Biochemist: The target is the protein FliS from Bacillota: MSETSKSYLTDEERTALSNASGAELTLLLYNQLIKLAGLEKDYIAAKDNENAKNCSDQIVKLLDYFISSLDNQYDTAKDFERMYVYLKGRAIEAESMILGNDSFGASSILNEIIRHITSIRDTWSKVMAASA
The starting binder is a nanobody, numbered sequentially along its chain: QVQLQESGGGLVQAGGSLRLSCAASRSSSRILQINWYRQPPGMQRELVATISDSGATNYADSVKGRFTISRDRARNTVYLQMNSLKPEDTGVYYCNAFAINLESVDLDFYWGQGTQVTVSS

A model of the two together, with the target as the first chain:
């Protein structure tokens, strides 16, 4: 149960996640990470530390998954790995700030995470389109 | 939800081989990654190998070159082929899945019950 926080996927998004290829799946998971970071900011503003922490935990899990999924055959894999590791550290730091009542600092980190993941997603999307 | 069942453990002499299987079943979830962990006697559980949805694999340094993780998508089964086994490979081996629940959108890990591997000298 998480009705107040849980309508993150439309039926179309759910079907897409169920059926997506590896490259499409990665794109959809970037979108999920962005949604989680946005939701975490909302929970911080609502002073709902339990749900904010849950969002941070899921962001960290997604970043770990992205790191594990890197194909080192591509020259750009090292750049992605460095960024994912950096963002993971920032997500952990945001969680610490929430527990320490630094809501502004935590939200600022989440904005940074959104910006970087959006940039990575847009780059990934262009690479997918060029390969078509 | 995700349910995992390991099989293939047993007693084997040093230098021998075993193949572990992890049969996965799911309802309303998409598995993103399957991992094998092991817990040596008196020690903490440690990661052994991973296979992601993309097919990317990773291995602990202690097993590189000896263990191979692979997947049969048709059977929803992940394997850990363990060759050149050593007494220090003894432990309980756990299958673990990272998955997204398509109804709740929650991301979580799911664990099997474990299978004992004992390597005698």
């Amino acid at each position: 149960m998480s009705e107040t926080s849980k309508s993150y996927l439309t039926d179309e998004e759910r079907t897409a996640l169920s059926n997506a290829s590896g490259a499409e799946l990665t794109l959809l998971l970037y979108n999920q990470l962005i949604k989680l970071a946005g939701l975490e900011k909302d929970y911080i503003a609502a002073k709902d530390n339990e749900n904010a922490k849950n969002c941070s935990d899921q962001i960290v899990k997604l970043l770990d998954y992205f790191i594990s999924s890197l194909d080192n055959q591509y020259d750009t894999a090292k750049d992605f790995e460095r960024m994912y590791v950096y963002l993971k550290g920032r997500a952990i730091e945001a969680e610490s700030m929430i527990l320490g009542n630094d809501s502004f600092g935590a939200s600022s980190i989440l904005n940074e995470i959104i910006r970087h993941i959006t940039s990575i997603r847009d780059t990934w999307s262009k690479v997918m389109a060029a390969s078509a | 939800q995700v349910q995992l069942q390991e099989s293939g453990g047993g007693l084997v002499q040093a230098g021998g081989s075993l193949r572990l299987s992890c049969a996965a079943s799911r309802s309303s979830s998409r598995i993103l990654q399957i991992n094998w962990y092991r817990q040596p006697p008196g020690m903490q559980r440690e990661l052994v190998a991973t296979i992601s949805d993309s097919g990317a694999t990773n291995y602990a340094d202690s097993v590189k070159g000896r263990f191979t993780i692979s997947r049969d998508r048709a059977r929803n089964t992940v394997y850990l082929q363990m060759n050149s086994l050593k007494p220090e490979d003894t432990g309980v081996y756990y299958c673990n899945a990272f998955a997204i629940n398509l109804e709740s959108v929650d991301l979580d890990f799911y664990w099997g019950q474990g299978t004992q591997v004992t390597v005698s000298s």

Structural biologist: Every structure here, and every gain, loss or tie in binding, is computed rather than measured.

Biochemist: The binder's Arg30, in CDR1, hydrogen-bonds to the target backbone at Leu17 and Ala20. Ser52, in CDR2, touches target Ser69, and Leu107, in CDR3, meets target Gln58, Lys61 and Leu62. How would binding shift with Arg30→Tyr + Ser52→Asn + Leu107→Ile?

Structural biologist: It would probably weaken greatly, so the starting design remains the reference. Asn52 hydrogen-bonds to target Ser69, but Tyr30 and Ile107 lose their predecessors' hydrogen bonds, and the binder shifts. Those lost anchors may be the cost.

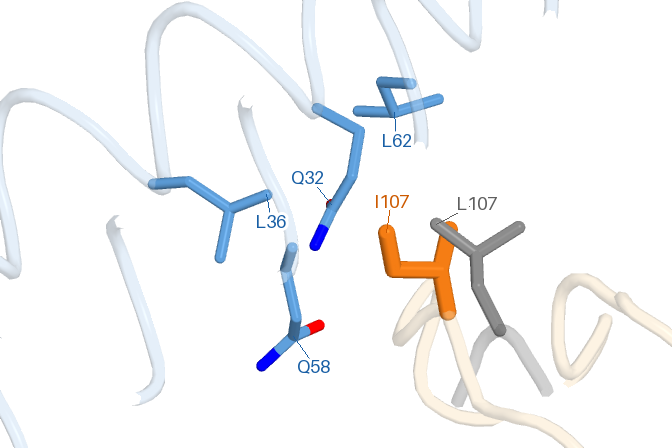
Leu107→Ile near target Gln32, Leu36, Gln58 and Leu62, with the old side chain gray, the new one orange and target residues blue. Only one of the repeated predictions is pictured each time, with dashes for its possible hydrogen bonds; the text goes by what most predictions agree on, which may be fewer bonds.

Biochemist: The binder's Leu32 rests against target Leu25, Leu29 and Tyr65, Ser54 grazes target Ser69, and Leu102 covers target Arg14, Leu17 and Ser18. What would you expect from Leu32→Ala + Ser54→Arg + Leu102→Trp?

Structural biologist: Expect much weaker binding, likely. Arg54 reaches target Ser21 and Gly22, but Trp102 misses target Leu17 and the binder moves. Ala32 looks too short to cover its hydrophobic patch.

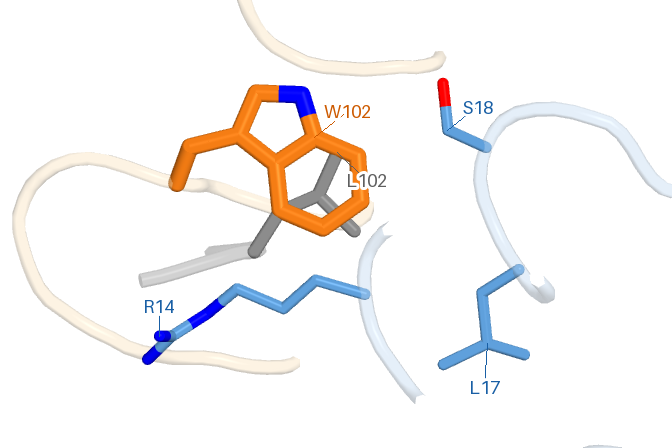
Leu102→Trp beside target Arg14, Leu17 and Ser18.

Biochemist: Binder Leu32 sits on that patch, and Ala56 touches target Ser69. Weaker or stronger with Leu32→Phe + Ala56→Leu?

Structural biologist: Weaker, by prediction. Phe32 keeps the same partners and Leu56 moves to target Asp71, while binder Asn58 loses its hydrogen bond to target Ser68. The extra bulk may displace neighboring contacts.

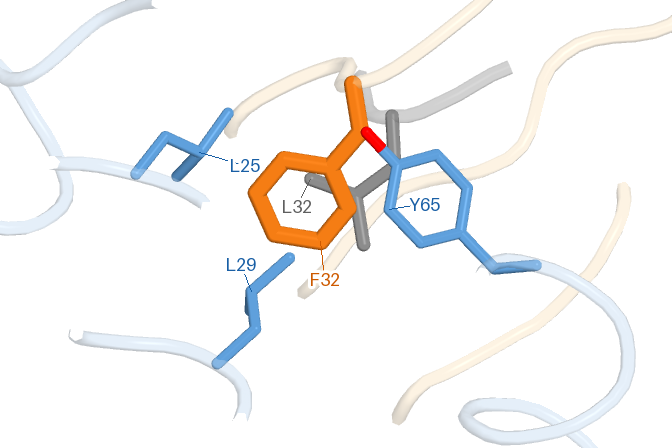
Leu32→Phe against target Leu25, Leu29 and Tyr65.

Biochemist: In CDR3, Ser104 skims target Lys6 and Tyr8, Asp108 forms a salt bridge with target Lys61, and Phe109 leans on that lysine. Does Ser104→Arg + Asp108→Asn + Phe109→Ile reduce affinity?

Structural biologist: Yes, predicted affinity falls sharply. Arg104 adds little, and Asn108 and Ile109 hardly reach target Lys61. That lysine probably favors an acid at its tip and a ring along its stem.

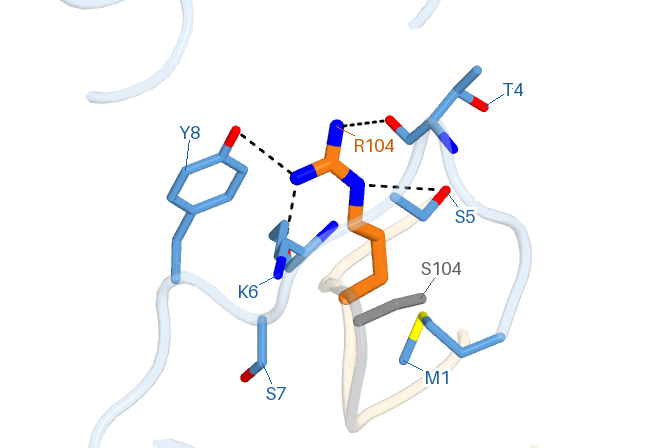
Ser104→Arg near target Lys6, Ser7 and Tyr8.

Biochemist: Binder Leu102 lies on the target helix around Leu17, and Val105 contacts target Tyr8, Leu9 and Gln32. How would binding shift with Leu102→Ile + Val105→Ile?

Structural biologist: It would likely weaken. Both keep their partners, and the Ile105 backbone gains a hydrogen bond to target Gln32. However, binder Asp108 loses its salt bridge, so small shape changes may be felt along the loop.

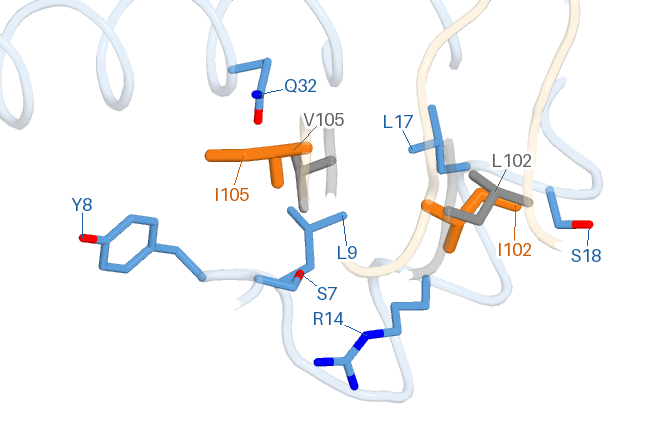
Val105→Ile + Leu102→Ile among target Tyr8, Leu9, Arg14, Leu17, Ser18 and Gln32.

Biochemist: Binder Val105 lies by target Tyr8 and Leu9, and Asp106 forms a salt bridge with target Lys6. What would you expect from Val105→Glu + Asp106→Leu?

Structural biologist: Expect stronger binding, probably, and this becomes the reference. Leu106 gives up the salt bridge and only brushes target Gln58. Glu105 keeps the packing, pairs with target Lys35, and hydrogen-bonds with target Gln32 and the Leu9 backbone. That network plausibly outweighs the loss.

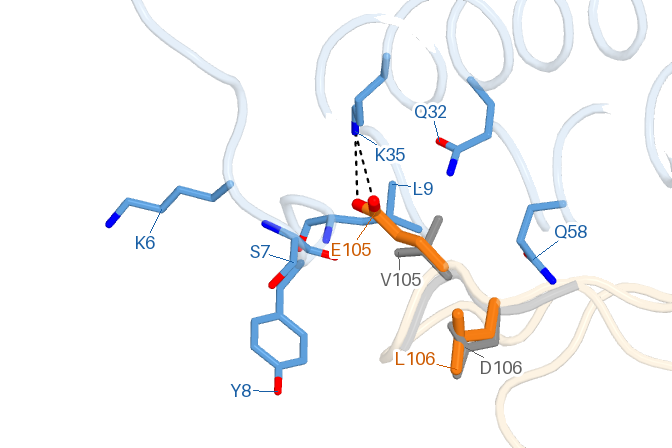
Val105→Glu + Asp106→Leu near target Lys6, Tyr8, Leu9, Gln32, Lys35 and Gln58.

Biochemist: Binder Gln33 now contacts target Tyr65 and Ser68, Glu105 holds that network, and Leu106 skims target Gln58. Weaker or stronger with Gln33→Lys + Glu105→Met + Leu106→Asp?

Structural biologist: Weaker, in the model. Lys33 keeps a hydrogen bond to target Ser68 but leaves Tyr65, and Asp106 doesn't recover its salt bridge. Met105 lies against target Leu28 and Gln32, but cannot replace the carboxylate's bonds, which probably matters.

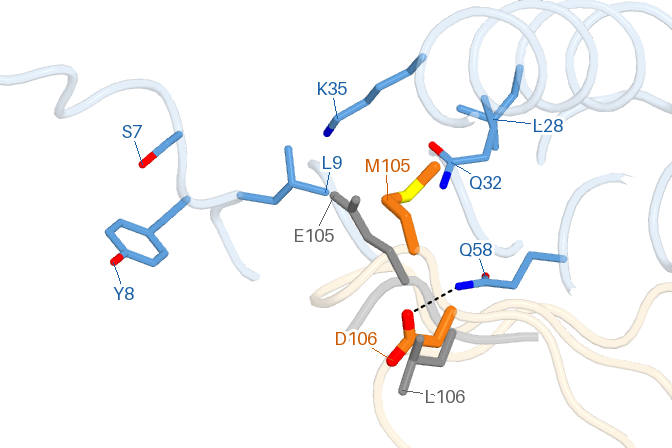
Glu105→Met + Leu106→Asp near target Leu9, Leu28, Gln32, Lys35 and Gln58.

Biochemist: Binder Phe98 lies against target Lys61 and Tyr65, Leu102 covers target Leu17, and Glu105 pairs with target Lys35. Does Phe98→Tyr + Leu102→Gln + Glu105→Pro reduce affinity?

Structural biologist: Yes, computed affinity drops steeply, and the binder repositions. Tyr98 trades target Lys61 for Asp64, Gln102 hydrogen-bonds to target Ser18 but abandons Leu17, and Pro105 retains only target Tyr8. Losing both hydrophobic cover and the glutamate's bonds is a likely cause.

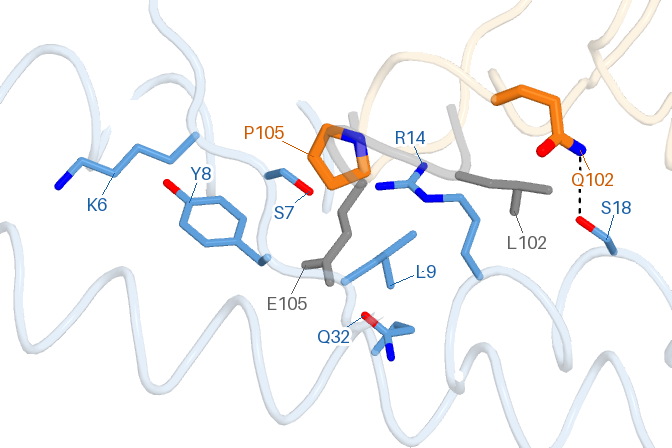
Glu105→Pro + Leu102→Gln near target Tyr8, Leu9, Arg14, Ser18 and Gln32.

Biochemist: Binder Ser52 touches target Ser69, Asn58 hydrogen-bonds to the target's Ser68 backbone, and Leu107 sits against target Gln58 and Leu62. How would binding shift with Ser52→Thr + Asn58→Lys + Leu107→Phe?

Structural biologist: It would probably strengthen, and all three mutations join the reference. Thr52 spans target Tyr65, Ser68 and Ser69, and Lys58 bonds to the target's Ile67 backbone. Phe107 preserves the main-chain hydrogen bonds and extends to target Leu29 and Gln32, apparently filling the space between helices better. The credit can't be divided.

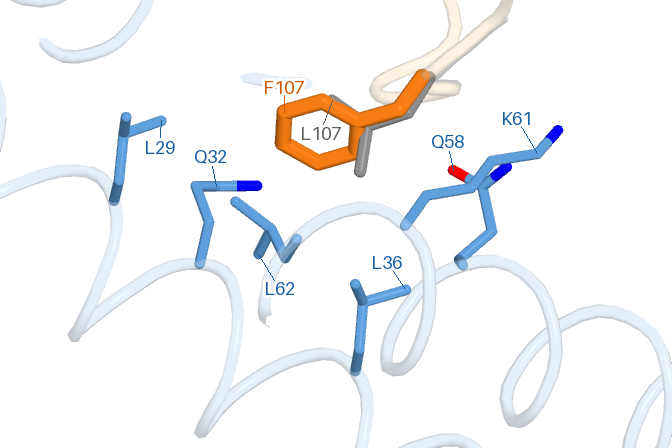
Leu107→Phe among target Leu29, Gln32, Leu36, Gln58, Lys61 and Leu62.

Biochemist: Binder Asp53 lies against target Leu25, Ala56 touches target Ser69, and Asn101 has no lasting partner. What would you expect from Asp53→Ser + Ala56→Ile + Asn101→Asp?

Structural biologist: Expect stronger binding, probably, making this the reference. Ser53 hydrogen-bonds to target Tyr65, Ile56 contacts target Ser69 and Asp71, and binder Lys58 adds bonds to the target backbone at Ser68 and Leu70. CDR2 seems better seated, and removing a charge beside a leucine may help. Asp101 still has no steady contact.

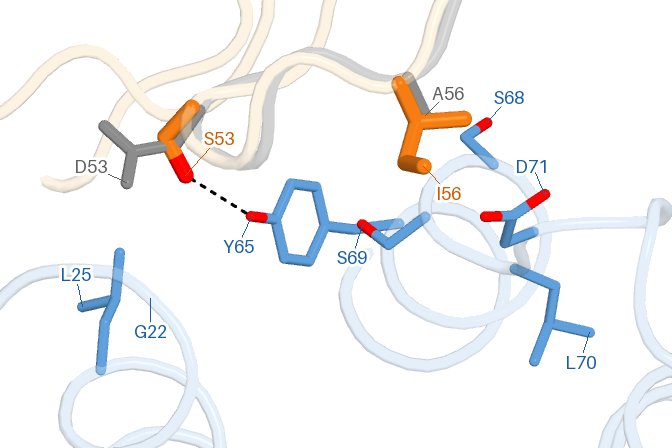
Ala56→Ile + Asp53→Ser near target Leu25, Tyr65, Ser69 and Asp71.

Biochemist: Binder Leu106 now rests on target Gln58, and Phe107 sits between target Leu29 and Leu62. Weaker or stronger with Leu106→Ile + Phe107→Gln?

Structural biologist: Weaker, as modelled. Ile106 loosens from target Gln58, and Gln107 loses target Leu29, Gln32 and Lys61. A flexible polar chain probably fills this largely hydrophobic space poorly.

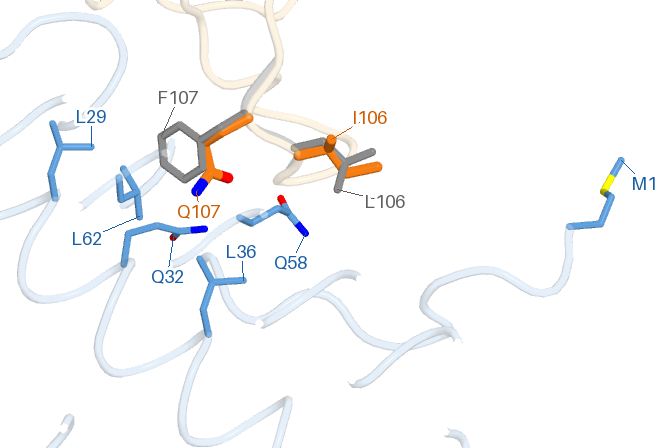
Phe107→Gln + Leu106→Ile near target Leu29, Gln32, Gln58 and Leu62.

Biochemist: Binder Arg30 bonds to the target backbone at Leu17, Ser18 and Ala20. Leu102 covers target Arg14, Leu17 and Ser18, and Leu106 touches target Gln58. Does Arg30→Ile + Leu102→Ile + Leu106→Pro reduce affinity?

Structural biologist: Yes, predicted affinity falls a long way. Ile30 touches target Leu17 and Ser18 without hydrogen bonds, and Ile102 keeps only target Arg14. Pro106 adds target Tyr8, but binder Glu105 lets go of target Leu9. Arginine probably suits the exposed carbonyls at this helix end, which isoleucine's side chain cannot bond to.

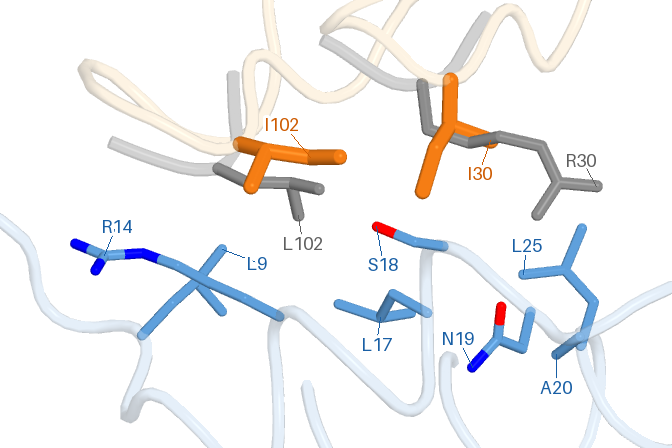
Arg30→Ile + Leu102→Ile near target Arg14, Leu17, Ser18 and Ala20.

Biochemist: Binder Arg30 holds that helix end, Phe107 lies between the target helices, and Phe109 leans on target Lys61. How would binding shift with Arg30→Tyr + Phe107→Ser + Phe109→Tyr?

Structural biologist: It would likely weaken greatly. Tyr30 lies against target Leu17, Ser18 and Leu25 without hydrogen bonds, Ser107 keeps only a main-chain bond to target Gln58, and Tyr109 loosens from target Lys61. Several anchors seem to give way together.

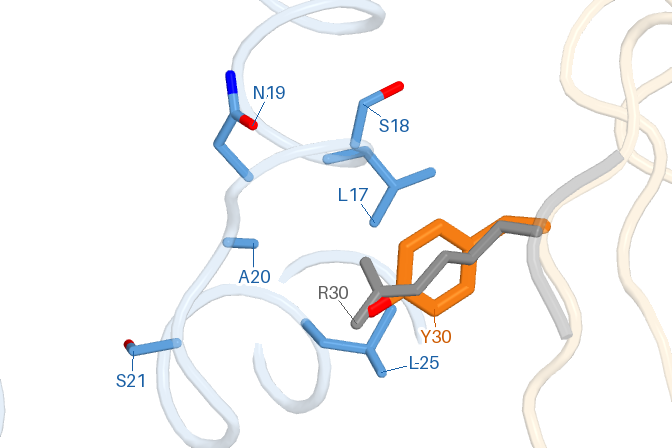
Arg30→Tyr beside target Leu17, Ser18, Ala20 and Leu25.

Biochemist: Binder Ile56 contacts target Ser69 and Asp71, Arg30 holds the target backbone, and Phe107 reaches target Leu29 and Leu62. What would you expect from Arg30→Gly + Ile56→Phe + Phe107→Ile?

Structural biologist: Expect far weaker binding, likely. Gly30 and Phe56 make no stable contact, Ile107 retains only a main-chain bond to target Gln58, and the binder shifts. Hydrophobicity alone may not suffice at position 107.

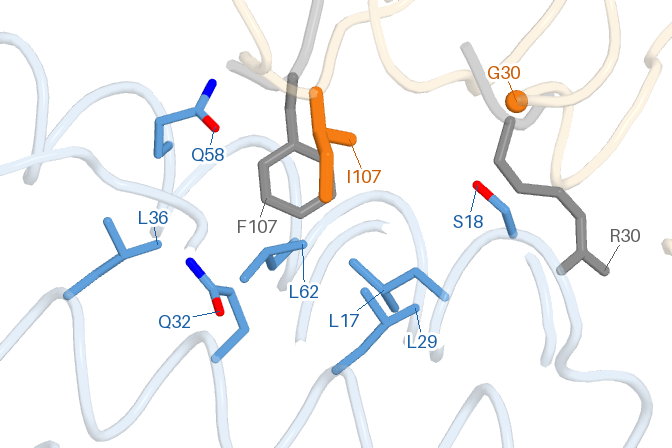
Phe107→Ile + Arg30→Gly near target Leu17, Ser18, Leu29, Gln58 and Leu62.

Biochemist: Binder Leu106 touches target Gln58, and Phe107 contacts target Leu29, Gln32, Gln58 and Leu62. Weaker or stronger with Leu106→Ile + Phe107→Tyr?

Structural biologist: Neither, by prediction, so the reference stands. Ile106 again loosens. Tyr107 keeps most of the packing, reaches target Leu36 and hydrogen-bonds to target Gln32. The round with Gln107 also has Ile106, so the comparison favors an aromatic ring over glutamine.

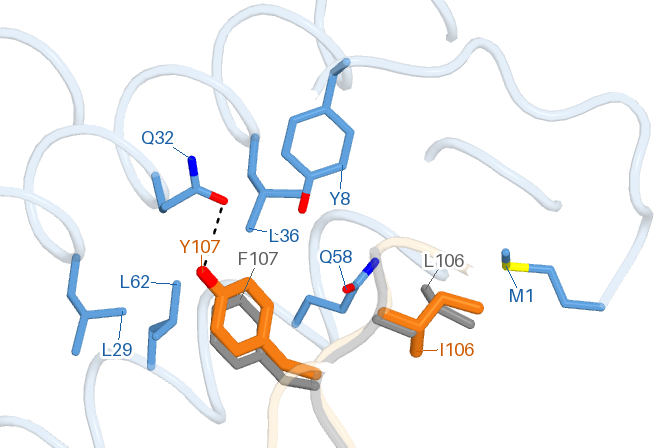
Phe107→Tyr + Leu106→Ile near target Leu29, Gln32, Leu36, Gln58 and Leu62.

Biochemist: Binder Leu32 covers target Leu25, Leu29 and Tyr65, Phe98 meets target Lys61 and Tyr65, and Leu102 lies on target Arg14, Leu17 and Ser18. Does Leu32→Gly + Phe98→Met + Leu102→Tyr reduce affinity?

Structural biologist: Yes, computed affinity drops heavily. Tyr102 gains hydrogen bonds to target Ser18, but Gly32 all but vacates its patch and Met98 loses target Lys61. The new bonds probably cannot repay the missing packing.

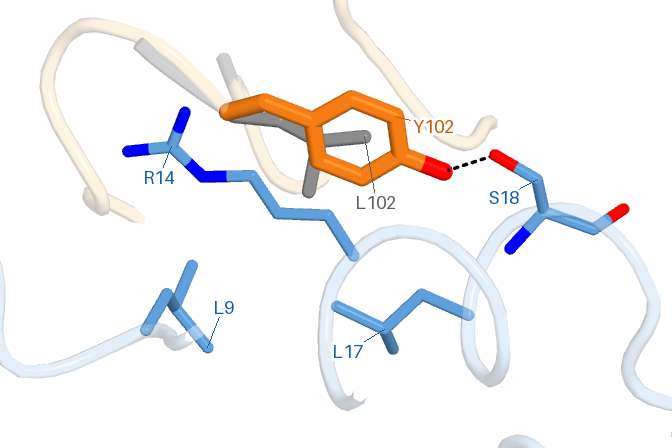
Leu102→Tyr near target Leu9, Arg14, Leu17 and Ser18.

Biochemist: Binder Ser53 hydrogen-bonds to target Tyr65, and Phe109 rests on target Lys61. How would binding shift with Ser53→Arg + Phe109→Leu?

Structural biologist: It would likely weaken greatly. Arg53 loses the hydrogen bond and only grazes target Leu25, while Leu109 has no steady partner. Arginine may be too long for its site, and leucine too small to replace the ring.

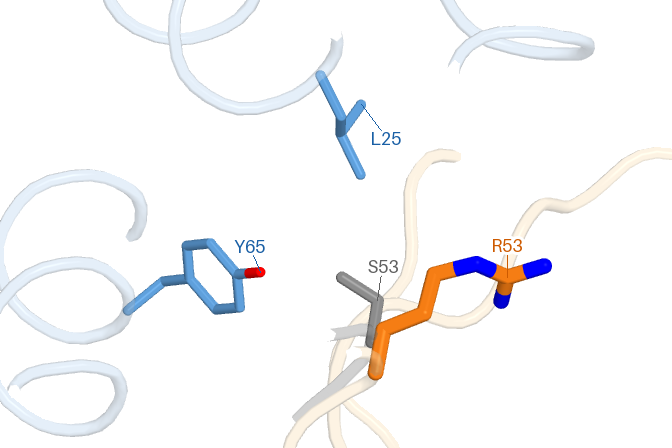
Ser53→Arg near target Leu25 and Tyr65.

Biochemist: Which design comes out best overall?

Structural biologist: The reference carrying Ser52→Thr + Asp53→Ser + Ala56→Ile + Asn58→Lys + Asn101→Asp + Val105→Glu + Asp106→Leu + Leu107→Phe. It is predicted to bind far better than the start, with a confidently modelled interface: QVQLQESGGGLVQAGGSLRLSCAASRSSSRILQINWYRQPPGMQRELVATITSSGITKYADSVKGRFTISRDRARNTVYLQMNSLKPEDTGVYYCNAFAIDLESELFDFYWGQGTQVTVSS

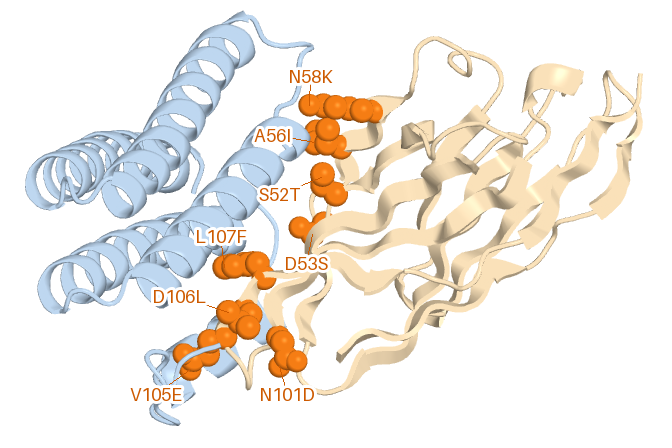
The whole final complex, with the target pale blue, the binder pale orange and side chains that differ from the start as orange spheres.

Biochemist: What does FliS want from a binder?

Structural biologist: The predictions favor hydrophobic cover for its helices: binder Leu32 over target Leu25, Leu29 and Tyr65, Leu102 over target Leu17, and phenylalanine or tyrosine at 107 between target Leu29 and Leu62. Around target Lys61, they favor Phe98, Asp108 and Phe109.

They also favor side chains that bond to exposed target backbone: Arg30 at Leu17, Ser18 and Ala20, Lys58 at Ile67, Ser68 and Leu70, and Glu105 at Tyr8 and Leu9. That glutamate pairs with target Arg14 in the final model, rather than Lys35, so its charged partner is less certain. Compact Thr52 and Ser53 suit target Tyr65, with Ile56 beside target Ser69 and Asp71.

The predictions disfavor replacing the binder's Arg30, resizing Leu32, removing the charge at 105, putting small or nonaromatic polar residues at 107, and loosening the hold on target Lys61. Since every round combines mutations, these preferences at single positions remain inferences.